# Shaping a nanobody against TsaE

The target is the tRNA threonylcarbamoyladenosine biosynthesis protein TsaE, from an Actinomycetes bacterium.

Target sequence: MNTTMSFRTTSLGETHAFGEAVSELMNPGMTIVLVGGLGAGKTAFTQGVAKGLGIESRVTSPTFTMVATYDVDGRRGIRTLLHADLYRVGSGIEADDLAIGELVEEGAVAMVEWGDVAPDVLGGDQVFVHIETGSEDDERIFHFVDTDDIFNGGLISAAFERWGQS

Starting nanobody, numbered sequentially along its chain: QVQLVESGGGLVQVGGSLRLSCVVSGSIFSNSSVGWYRQAPGKRREMVADILPDGITIYAGSVKGRFTISRDNAKKTSYLQMNNVKPEDTGVYYCRLIYKRQYWGQGTQVTVSS

The two are predicted to dock like this:
């Protein structure tokens, strides 16, 4: 039986902290596909990841430019954080023109918003994170579906008990 | 080799019900996330519901309480039960399966009429 690993946050600040913790598990060639509706917390989680990679720039969803890249100072071999928002992508040809897979193969990690509604042109080792709102306004639940253990068991470590759900 | 075939679409009256099915060929169904998405003319494709390998379900806010996603691993089939349908539910409904990669069906039309 595949096990979905689920994590709960209760505030924007906690979502940022969770994203920062997840960034410590990331390696070059990883693509995280963020699944969730408008306002689900995809960008907030990405902001946490970016902070954990040492990015001090303002990270906002690149809805109009579709892709933003941020230089990473060589943490765990990662050269670049690629943040993509595929909300406006109309076809696989347009998504492929963004060269996401090529950048990931060259040592980037990718955080892809709305990748679940675009043609499958994404590269790298893909992990799908389903984000839902909880019963409280700022509550978020993150379901990691990591069937290939791309995080190498890191999500089951004691460091993640803080956010874990059973 | 992996094929997804949607069925059950058609014309339904406002307030009515309709059940969509997605049959998946291949052995990967039980370990997959299965989702239903919809696209109205001139609009982008949007998530409606997901069911994860362990049975967790996730719904878009616009359908929560009205639609129910389910799966039958023995039949390699996902169902979307659509109750109390509204005109804004009109569109092409696509089944999507995630197992290491994304796989999409051809879509089935749902038209809600008054």
């Amino acid at each position: 039986m595949n096990t979905t690993m689920s994590f709960r946050t209760t505030s924007l600040g906690e979502t940022h902290a969770f994203g920062e913790a997840v960034s410590e598990l990331m390696n070059p060639g990883m693509t995280i596909v963020l699944v969730g509706g408008l306002g689900a917390g995809k960008t907030a989680f990405t902001q946490g990841v970016a902070k954990g990679l040492g990015i001090e720039s303002r990270v906002t969803s690149p809805t109009f430019t579709m892709v933003a890249t941020y230089d990473v100072d060589g943490r765990r071999g990662i050269r670049t954080l690629l943040h993509a928002d595929l909300y406006r992508v109309g076809s696989g040809i347009e998504a492929d023109d963004l060269a996401i897979g090529e950048l990931v193969e060259e040592g980037a990690v990718a955080m892809v918003e709305w990748g679940d509604v675009a043609p499958d042109v994404l590269g790298g080792d893909q992990v799908f994170v389903h984000i839902e709102t909880g019963s409280e306004d700022d509550e978020r639940i993150f379901h990691f579906v990591d069937t290939d253990d791309i995080f190498n068991g890191g999500l089951i470590s004691a460091a993640f008990e803080r956010w874990g759900q059973s | 080799q992996v094929q997804l075939v949607e069925s059950g679409g058609g014309l339904v009256q406002v307030g009515g019900s309709l059940r969509l099915s997605c049959v998946v060929s291949g052995s990967i169904f039980s370990n997959s996330s299965v989702g239903w998405y919809r696209q109205a003319p001139g609009k982008r494709r949007e998530m409606v519901a997901d069911i994860l390998p362990d049975g967790i379900t996730i719904y878009a806010g616009s359908v929560k309480g009205r639609f129910t996603i389910s799966r039958d691993n023995a039949k390699k089939t996902s169902y979307l039960q659509m109750n109390n349908v509204k005109p804004e539910d009109t569109g092409v409904y696509y089944c999507r399966l995630i197992y290491k990669r994304q796989y999409w069906g051809q879509g089935t039309q749902v038209t809600v009429s008054s």

Every structure and binding effect we discuss is computed, not measured.

## 1. N31→T, L52→H, I58→V

In the binder's CDR1, N31 makes a backbone hydrogen bond to target N2. In CDR2, L52 rests against target H130 and H143, and I58 against H130 and E132.

The prediction is strongly unfavorable, so the starting sequence remains the working design. No reliable pose emerges. Perhaps the histidine pair needs both hydrocarbon side chains intact.

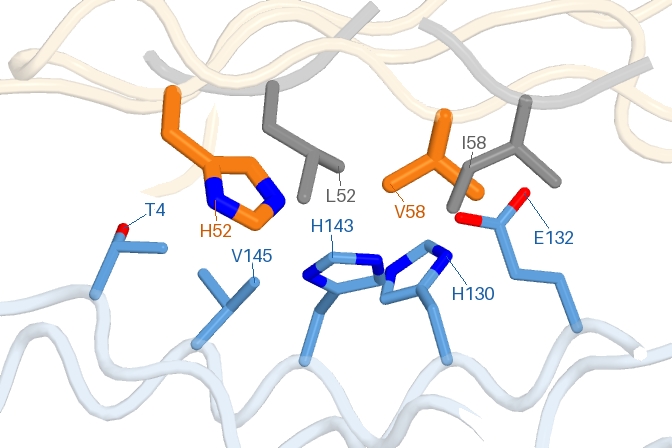
L52→H and I58→V near target H130, E132 and H143, with old side chains gray, new ones orange and target residues blue. Throughout, dashed lines are the polar contacts of just the one model drawn; the description keeps to bonds found in a majority of the models.

## 2. S33→E, T57→A, Y99→K

Binder S33 only grazes target H130 and V145, while T57 and CDR3's Y99 have no lasting contacts.

These replacements leave the predicted hold much tighter, and all three enter the working design. E33 lies against target F128, H130 and V145 and hydrogen-bonds to H130. K99 forms a salt bridge with target D148, while A57 makes no steady contact.

The pose shifts too. Binder Y37 loses target D116 and V117, but R96 and I98 pick up D116, and I56 reaches target T4. Longer reach at 33 and complementary charges plausibly help, though we cannot divide the credit.

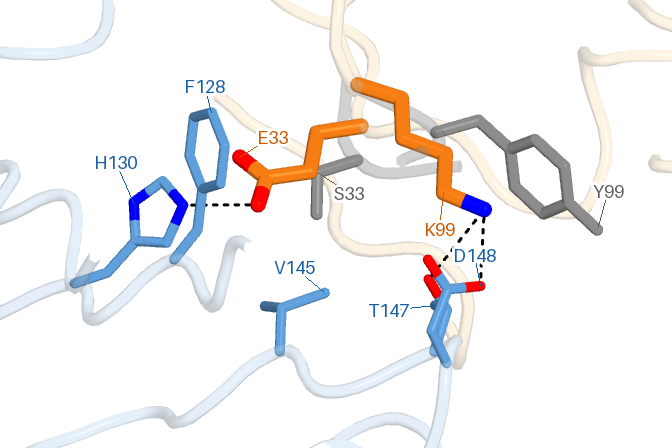
S33→E and Y99→K with target F128, H130, V145 and D148.

## 3. I56→Q, R96→Y, Q102→W

Binder I56 touches target T4 and H143, and R96 pairs with D116. Q102 hydrogen-bonds to the backbone of target V117 and leans on P119.

The computed outcome is a large loss of binding, without a dependable pose, and we keep none of them. Tyrosine cannot supply a positive partner for D116, which is one possible cause.

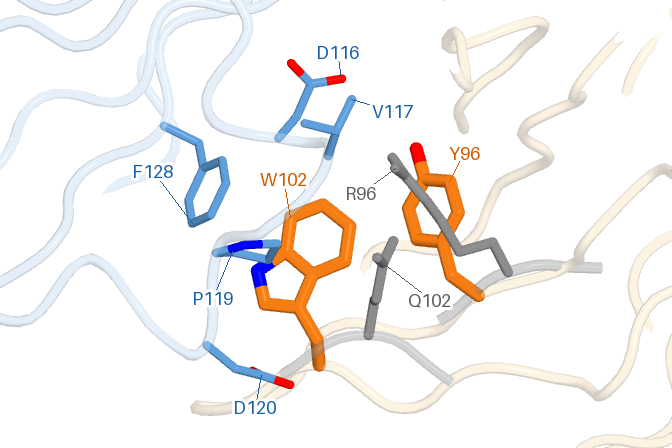
Q102→W and R96→Y with target D116, V117 and P119.

## 4. L52→F, I56→P, R96→N

Binder L52 now covers target H130, H143 and V145. I56 sits against T4 and H143, and R96 bridges to D116.

The predicted effect is sharply unfavorable, and the working design stands. With no trustworthy pose, we can only suspect the missing charge, the bulkier ring or proline's constraint on the backbone.

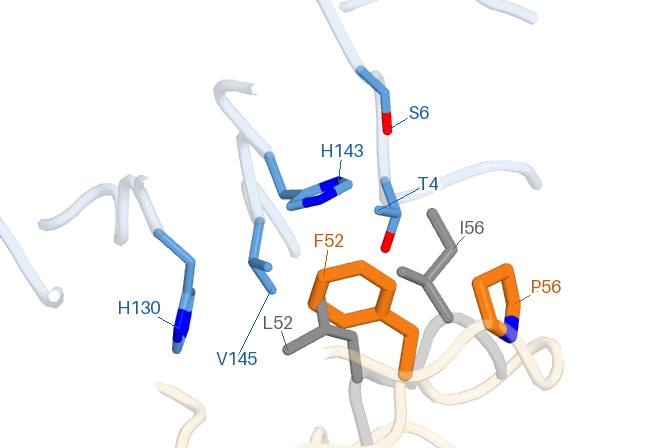
L52→F and I56→P with target T4, H130, H143 and V145.

## 5. E33→D, L52→R, D54→G

Binder E33 and L52 share target H130 and V145, while D54 touches and hydrogen-bonds to target T4.

The modelled hold becomes far looser, the placement is uncertain, and we discard the set. Aspartate keeps the charge but may fall short of H130, and arginine may fit poorly where leucine packed.

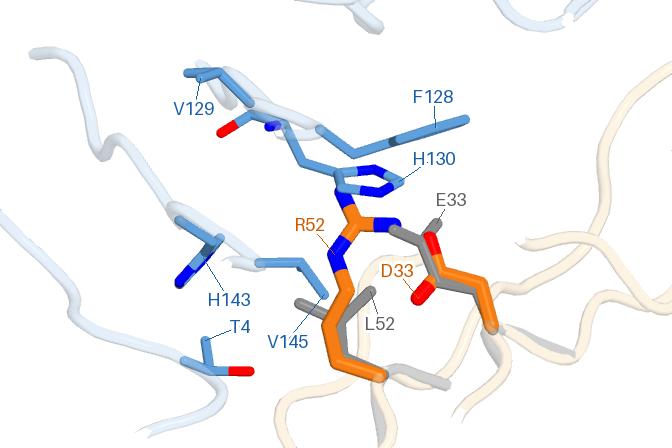
L52→R and E33→D, laid onto the earlier pose, with target F128, H130, H143 and V145.

## 6. N31→Q, D54→G, R101→Y

Binder N31 brushes target T147, D54 hydrogen-bonds to T4, and R101 skims P119 and D120.

The outcome is a predicted gain in binding, and all three join the working design. Q31 settles against target T147 and Y101 against D120, while G54 has no lasting contact. The added packing may outweigh the lost bond. Glycine is evidently tolerable here, which points suspicion in trial 5 toward its companions.

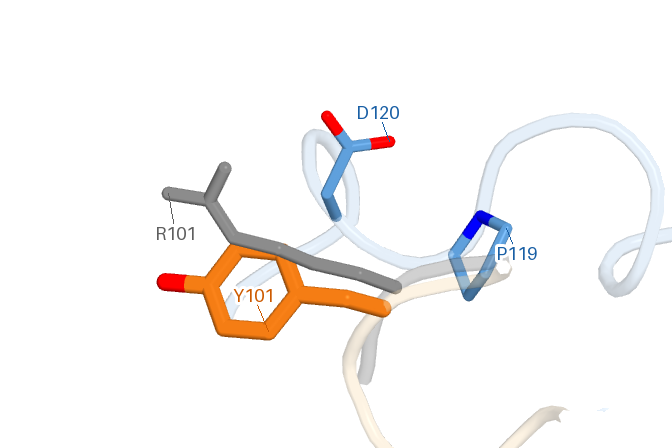
R101→Y beside target P119 and D120.

## 7. E33→Y, L52→T, K100→M

Binder E33 and L52 meet the target strands around H130, and K100 shares a backbone-to-backbone hydrogen bond with target D120.

The prediction is heavily unfavorable, with no convincing pose, so nothing carries forward. Methionine could still make a backbone bond, making the changes around H130 the likelier trouble.

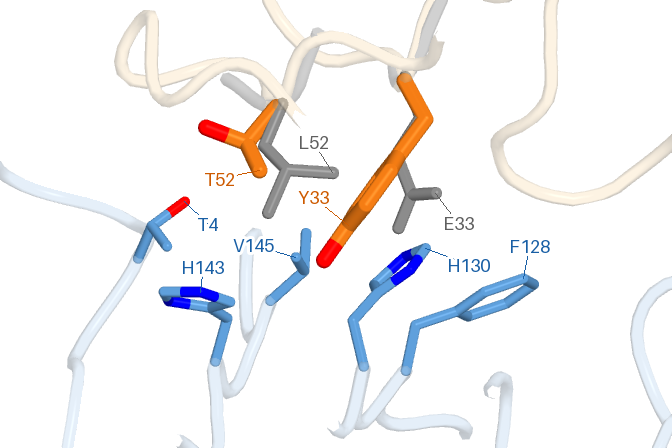
E33→Y and L52→T, laid onto the earlier pose, with target F128, H130, H143 and V145.

## 8. D50→Q, P53→L, K100→W

Binder D50 scarcely reaches target H130. P53 nestles against V145 and T147, its backbone bonded to T4, and K100 holds the backbone of D120.

The predicted grip is much looser, and we retain the working design. The pose is unresolved, but losing proline's rigid ring could unsettle CDR2.

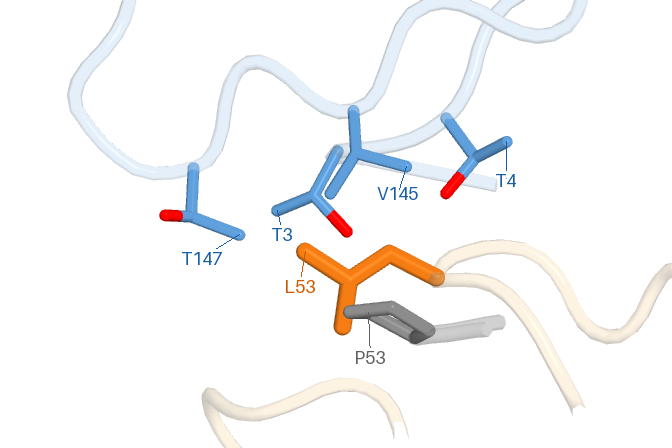
P53→L, laid onto the earlier pose, with target T4, V145 and T147.

## 9. I58→K, I98→M, Y101→N

Binder I58 spans target H130, E132 and H143. I98 lies against D116, P119 and F128, and Y101 against D120.

We see a large predicted loss of binding and drop all three. There is no credible pose. Lysine might have paired with target E132, but exchanging two branched side chains for flexible ones may cost too much packing.

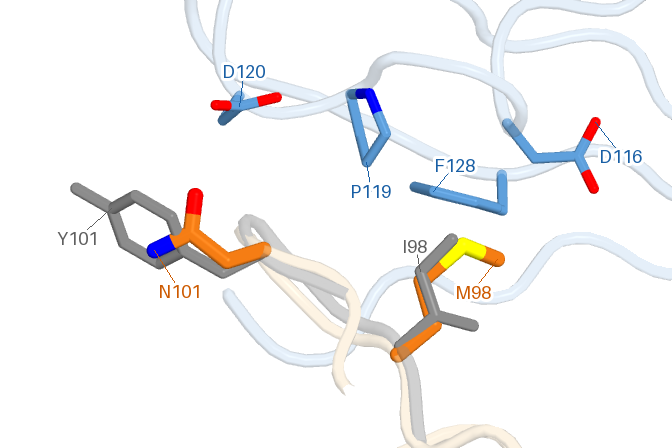
I98→M and Y101→N, laid onto the earlier pose, with target D116, P119, D120 and F128.

## 10. E33→P, L52→G, R96→S

Binder E33 hydrogen-bonds to target H130, L52 rests on that same histidine, and R96 pairs with D116.

The computed effect is very unfavorable, so the working design stays. No firm pose appears, probably because a hydrogen bond, a packing surface and a salt bridge vanish together.

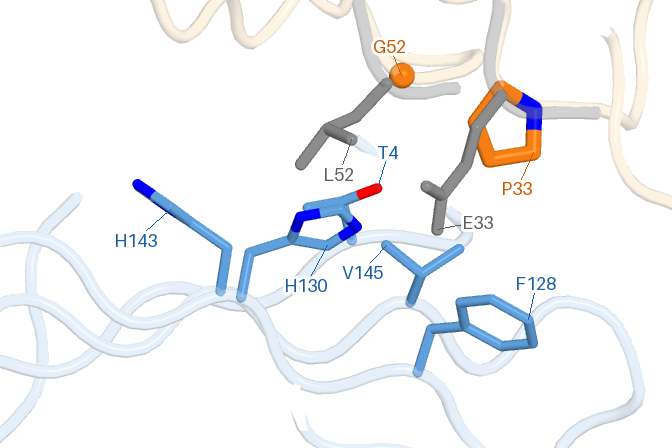
E33→P and L52→G, laid onto the earlier pose, with target F128, H130, H143 and V145.

## 11. I58→P, R96→F, Y101→L

Binder I58 covers target H130, E132 and H143, while R96 and Y101 meet D116 and D120, respectively.

The expected hold is far looser, with no reliable placement, and we set these aside. Proline may distort the binder's backbone, and phenylalanine offers D116 no charge.

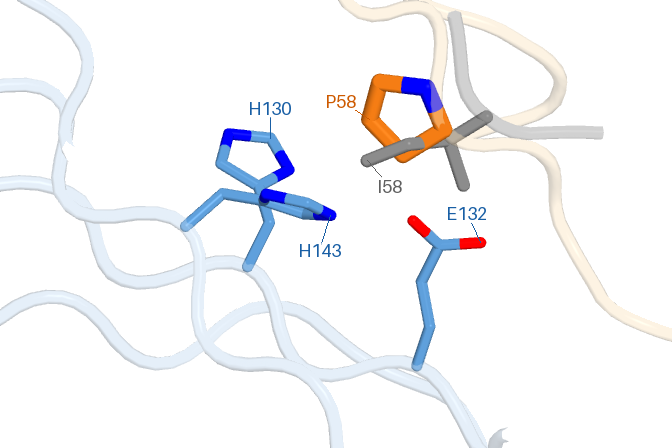
I58→P beside target H130, E132 and H143.

## 12. E33→V, I98→H, K100→V

Binder E33 and I98 both touch target F128, and K100's backbone bonds to D120.

The outcome is a steep predicted loss of binding, and none is kept. The pose is uncertain. Valine cannot reproduce E33's bond to target H130, and polar histidine may suit F128 less than isoleucine does.

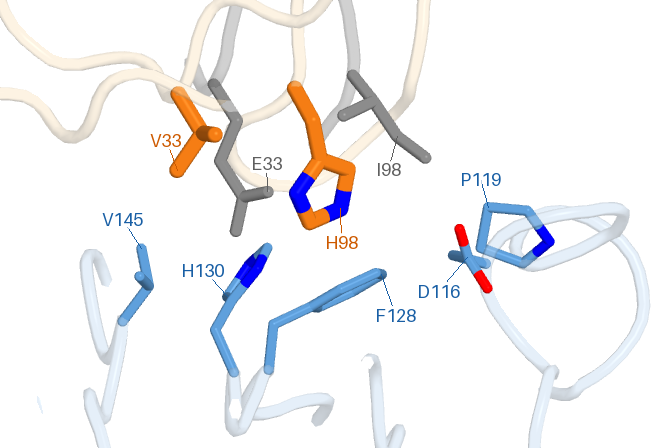
E33→V and I98→H with target P119, F128, H130 and V145.

## 13. L52→F, R96→N, Y101→F

Binder L52 contacts target H130, H143 and V145, R96 bridges to D116, and Y101 leans on D120.

The prediction is strongly unfavorable, without a settled pose, and the working design holds. Position 101 loses only a hydroxyl, so suspicion falls on the pair shared with trial 4.

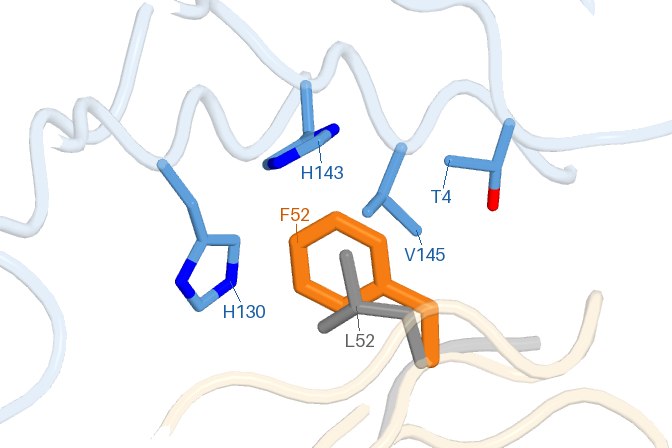
L52→F, laid onto the earlier pose, with target H130, H143 and V145.

## 14. D50→E, I56→V, K100→S

Binder D50 grazes target H130, I56 touches H143, and K100 bonds to D120 through its backbone.

The predicted hold stays about as it was, and we do not adopt them. E50 hydrogen-bonds to target H130 but brings its negative charge near D116. V56 keeps H143. S100 only skims the target, and Y101 loses D120, while binder L52 and G54 gain contact with T4. Gains and losses seem to cancel.

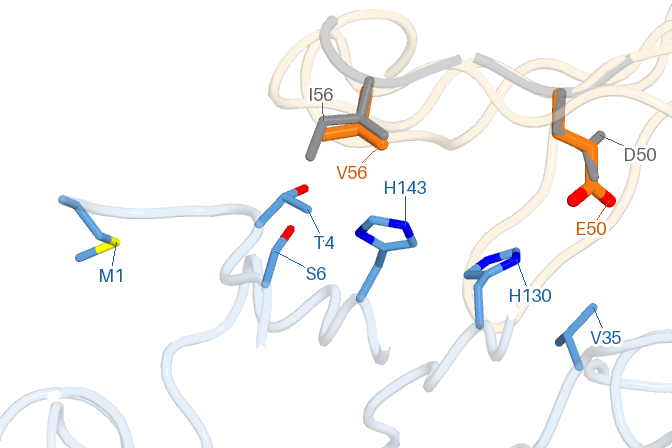
I56→V and D50→E with target T4, H130 and H143.

## 15. Q31→N, A57→P, K99→Y

Binder Q31 rests on target T147, and A57 has no steady partner. K99 hydrogen-bonds to T147 and forms a salt bridge with D148.

The outcome is a predicted loss of binding, so the working design is unchanged. N31 only brushes target M1 and T147, P57 stays out of contact, and Y99 lies against T147. Binder K100 takes over D148, but P53 loses T147, and I98 loses D116 and P119. The substitute bridge apparently cannot offset the thinner packing.

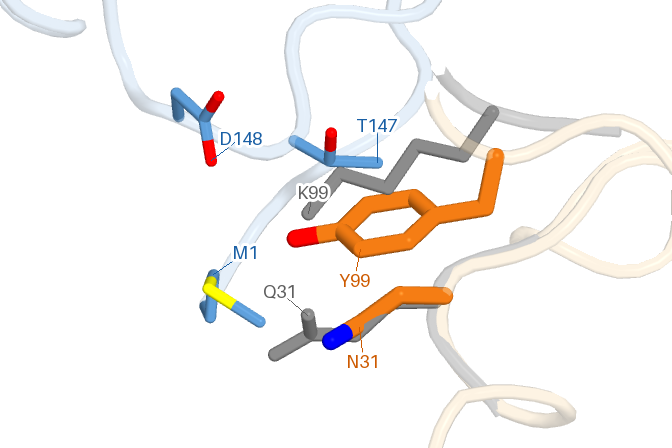
K99→Y and Q31→N with target M1, T147 and D148.

## 16. E33→T, I98→F, K99→P

Binder E33 and I98 flank target F128, while K99 engages T147 and D148.

The modelled effect is markedly unfavorable, with no dependable pose, and we reject the set. Threonine may be too short, phenylalanine too bulky, and proline has no charge for D148.

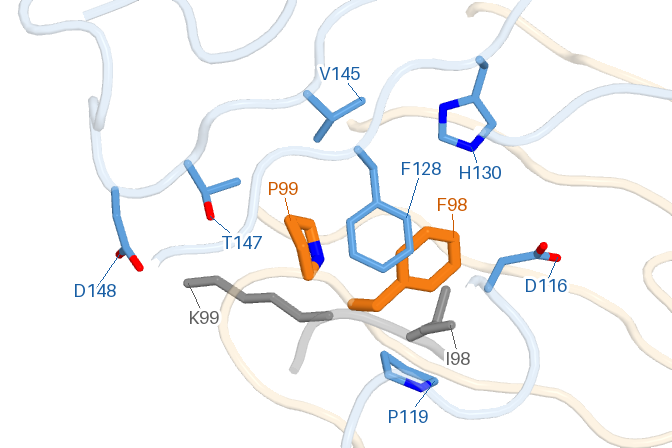
K99→P and I98→F with target P119, F128, T147 and D148.

## 17. P53→N, R96→Y, K99→V

Binder P53 meets target T4, V145 and T147. R96 and K99 pair with D116 and D148, respectively.

The predicted hold is much looser, and nothing is retained. We get no convincing pose, plausibly because both salt bridges disappear at once.

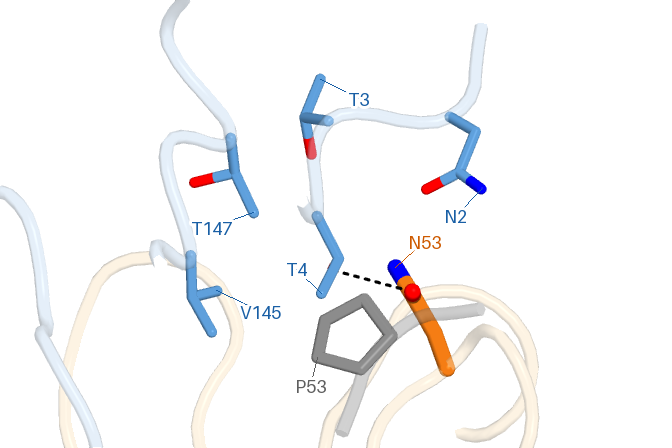
P53→N beside target T4, V145 and T147.

## 18. E33→G, R96→K, K100→M

Binder E33 lies across target F128, H130 and V145, R96 pairs with D116, and K100 bonds to D120's backbone.

The computed outcome is a large loss of binding, with the pose unresolved, so we keep the working design. Lysine preserves the charge at 96, but glycine strips away E33's side chain. That loss could mask whether lysine serves.

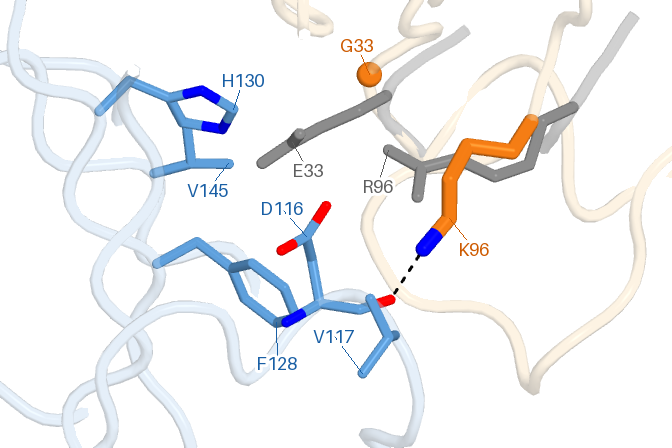
E33→G and R96→K with target D116, F128, H130 and V145.

## What TsaE asks of a binder

The best design overall comes from trial 6 and carries N31→Q, S33→E, D54→G, T57→A, Y99→K and R101→Y. It is predicted to bind far better than the start, with moderate confidence in its interface.

Final sequence: QVQLVESGGGLVQVGGSLRLSCVVSGSIFSQSEVGWYRQAPGKRREMVADILPGGIAIYAGSVKGRFTISRDNAKKTSYLQMNNVKPEDTGVYYCRLIKKYQYWGQGTQVTVSS

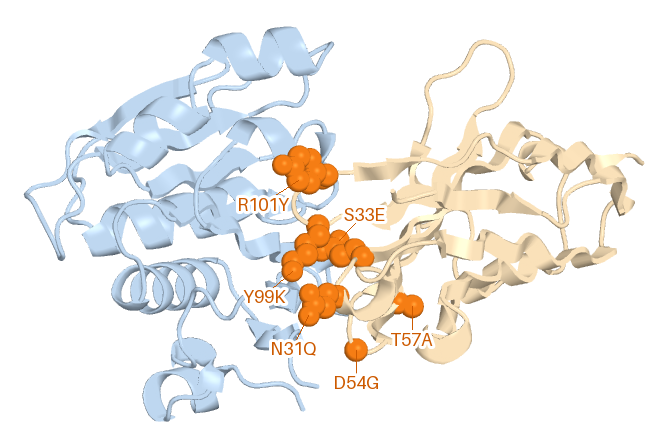
The final complex, with the target pale blue, the binder pale orange and side chains that differ from the start as orange spheres.

Replacements always came in threes, so our lessons about single positions are inferences. On the target strands bearing F128, H130, H143 and V145, the predictions favor a glutamate at binder position 33 that both packs and hydrogen-bonds, surrounded by the hydrocarbon side chains of L52, P53, I58 and I98. Position 56 appears to accept isoleucine or valine.

For the target's acidic residues, they favor positive partners: binder R96 for D116 and K99 for D148. At the edges, binder Q31 rests on target T147, Y101 on D120, and Q102 bonds to V117's backbone. Positions 54 and 57 need no steady contact.

The predictions argue against shortening E33, changing L52 or the other central packing residues, and removing the positive charges at 96 and 99. Even a new hydrogen bond may bring no net gain when it places an acid beside target D116.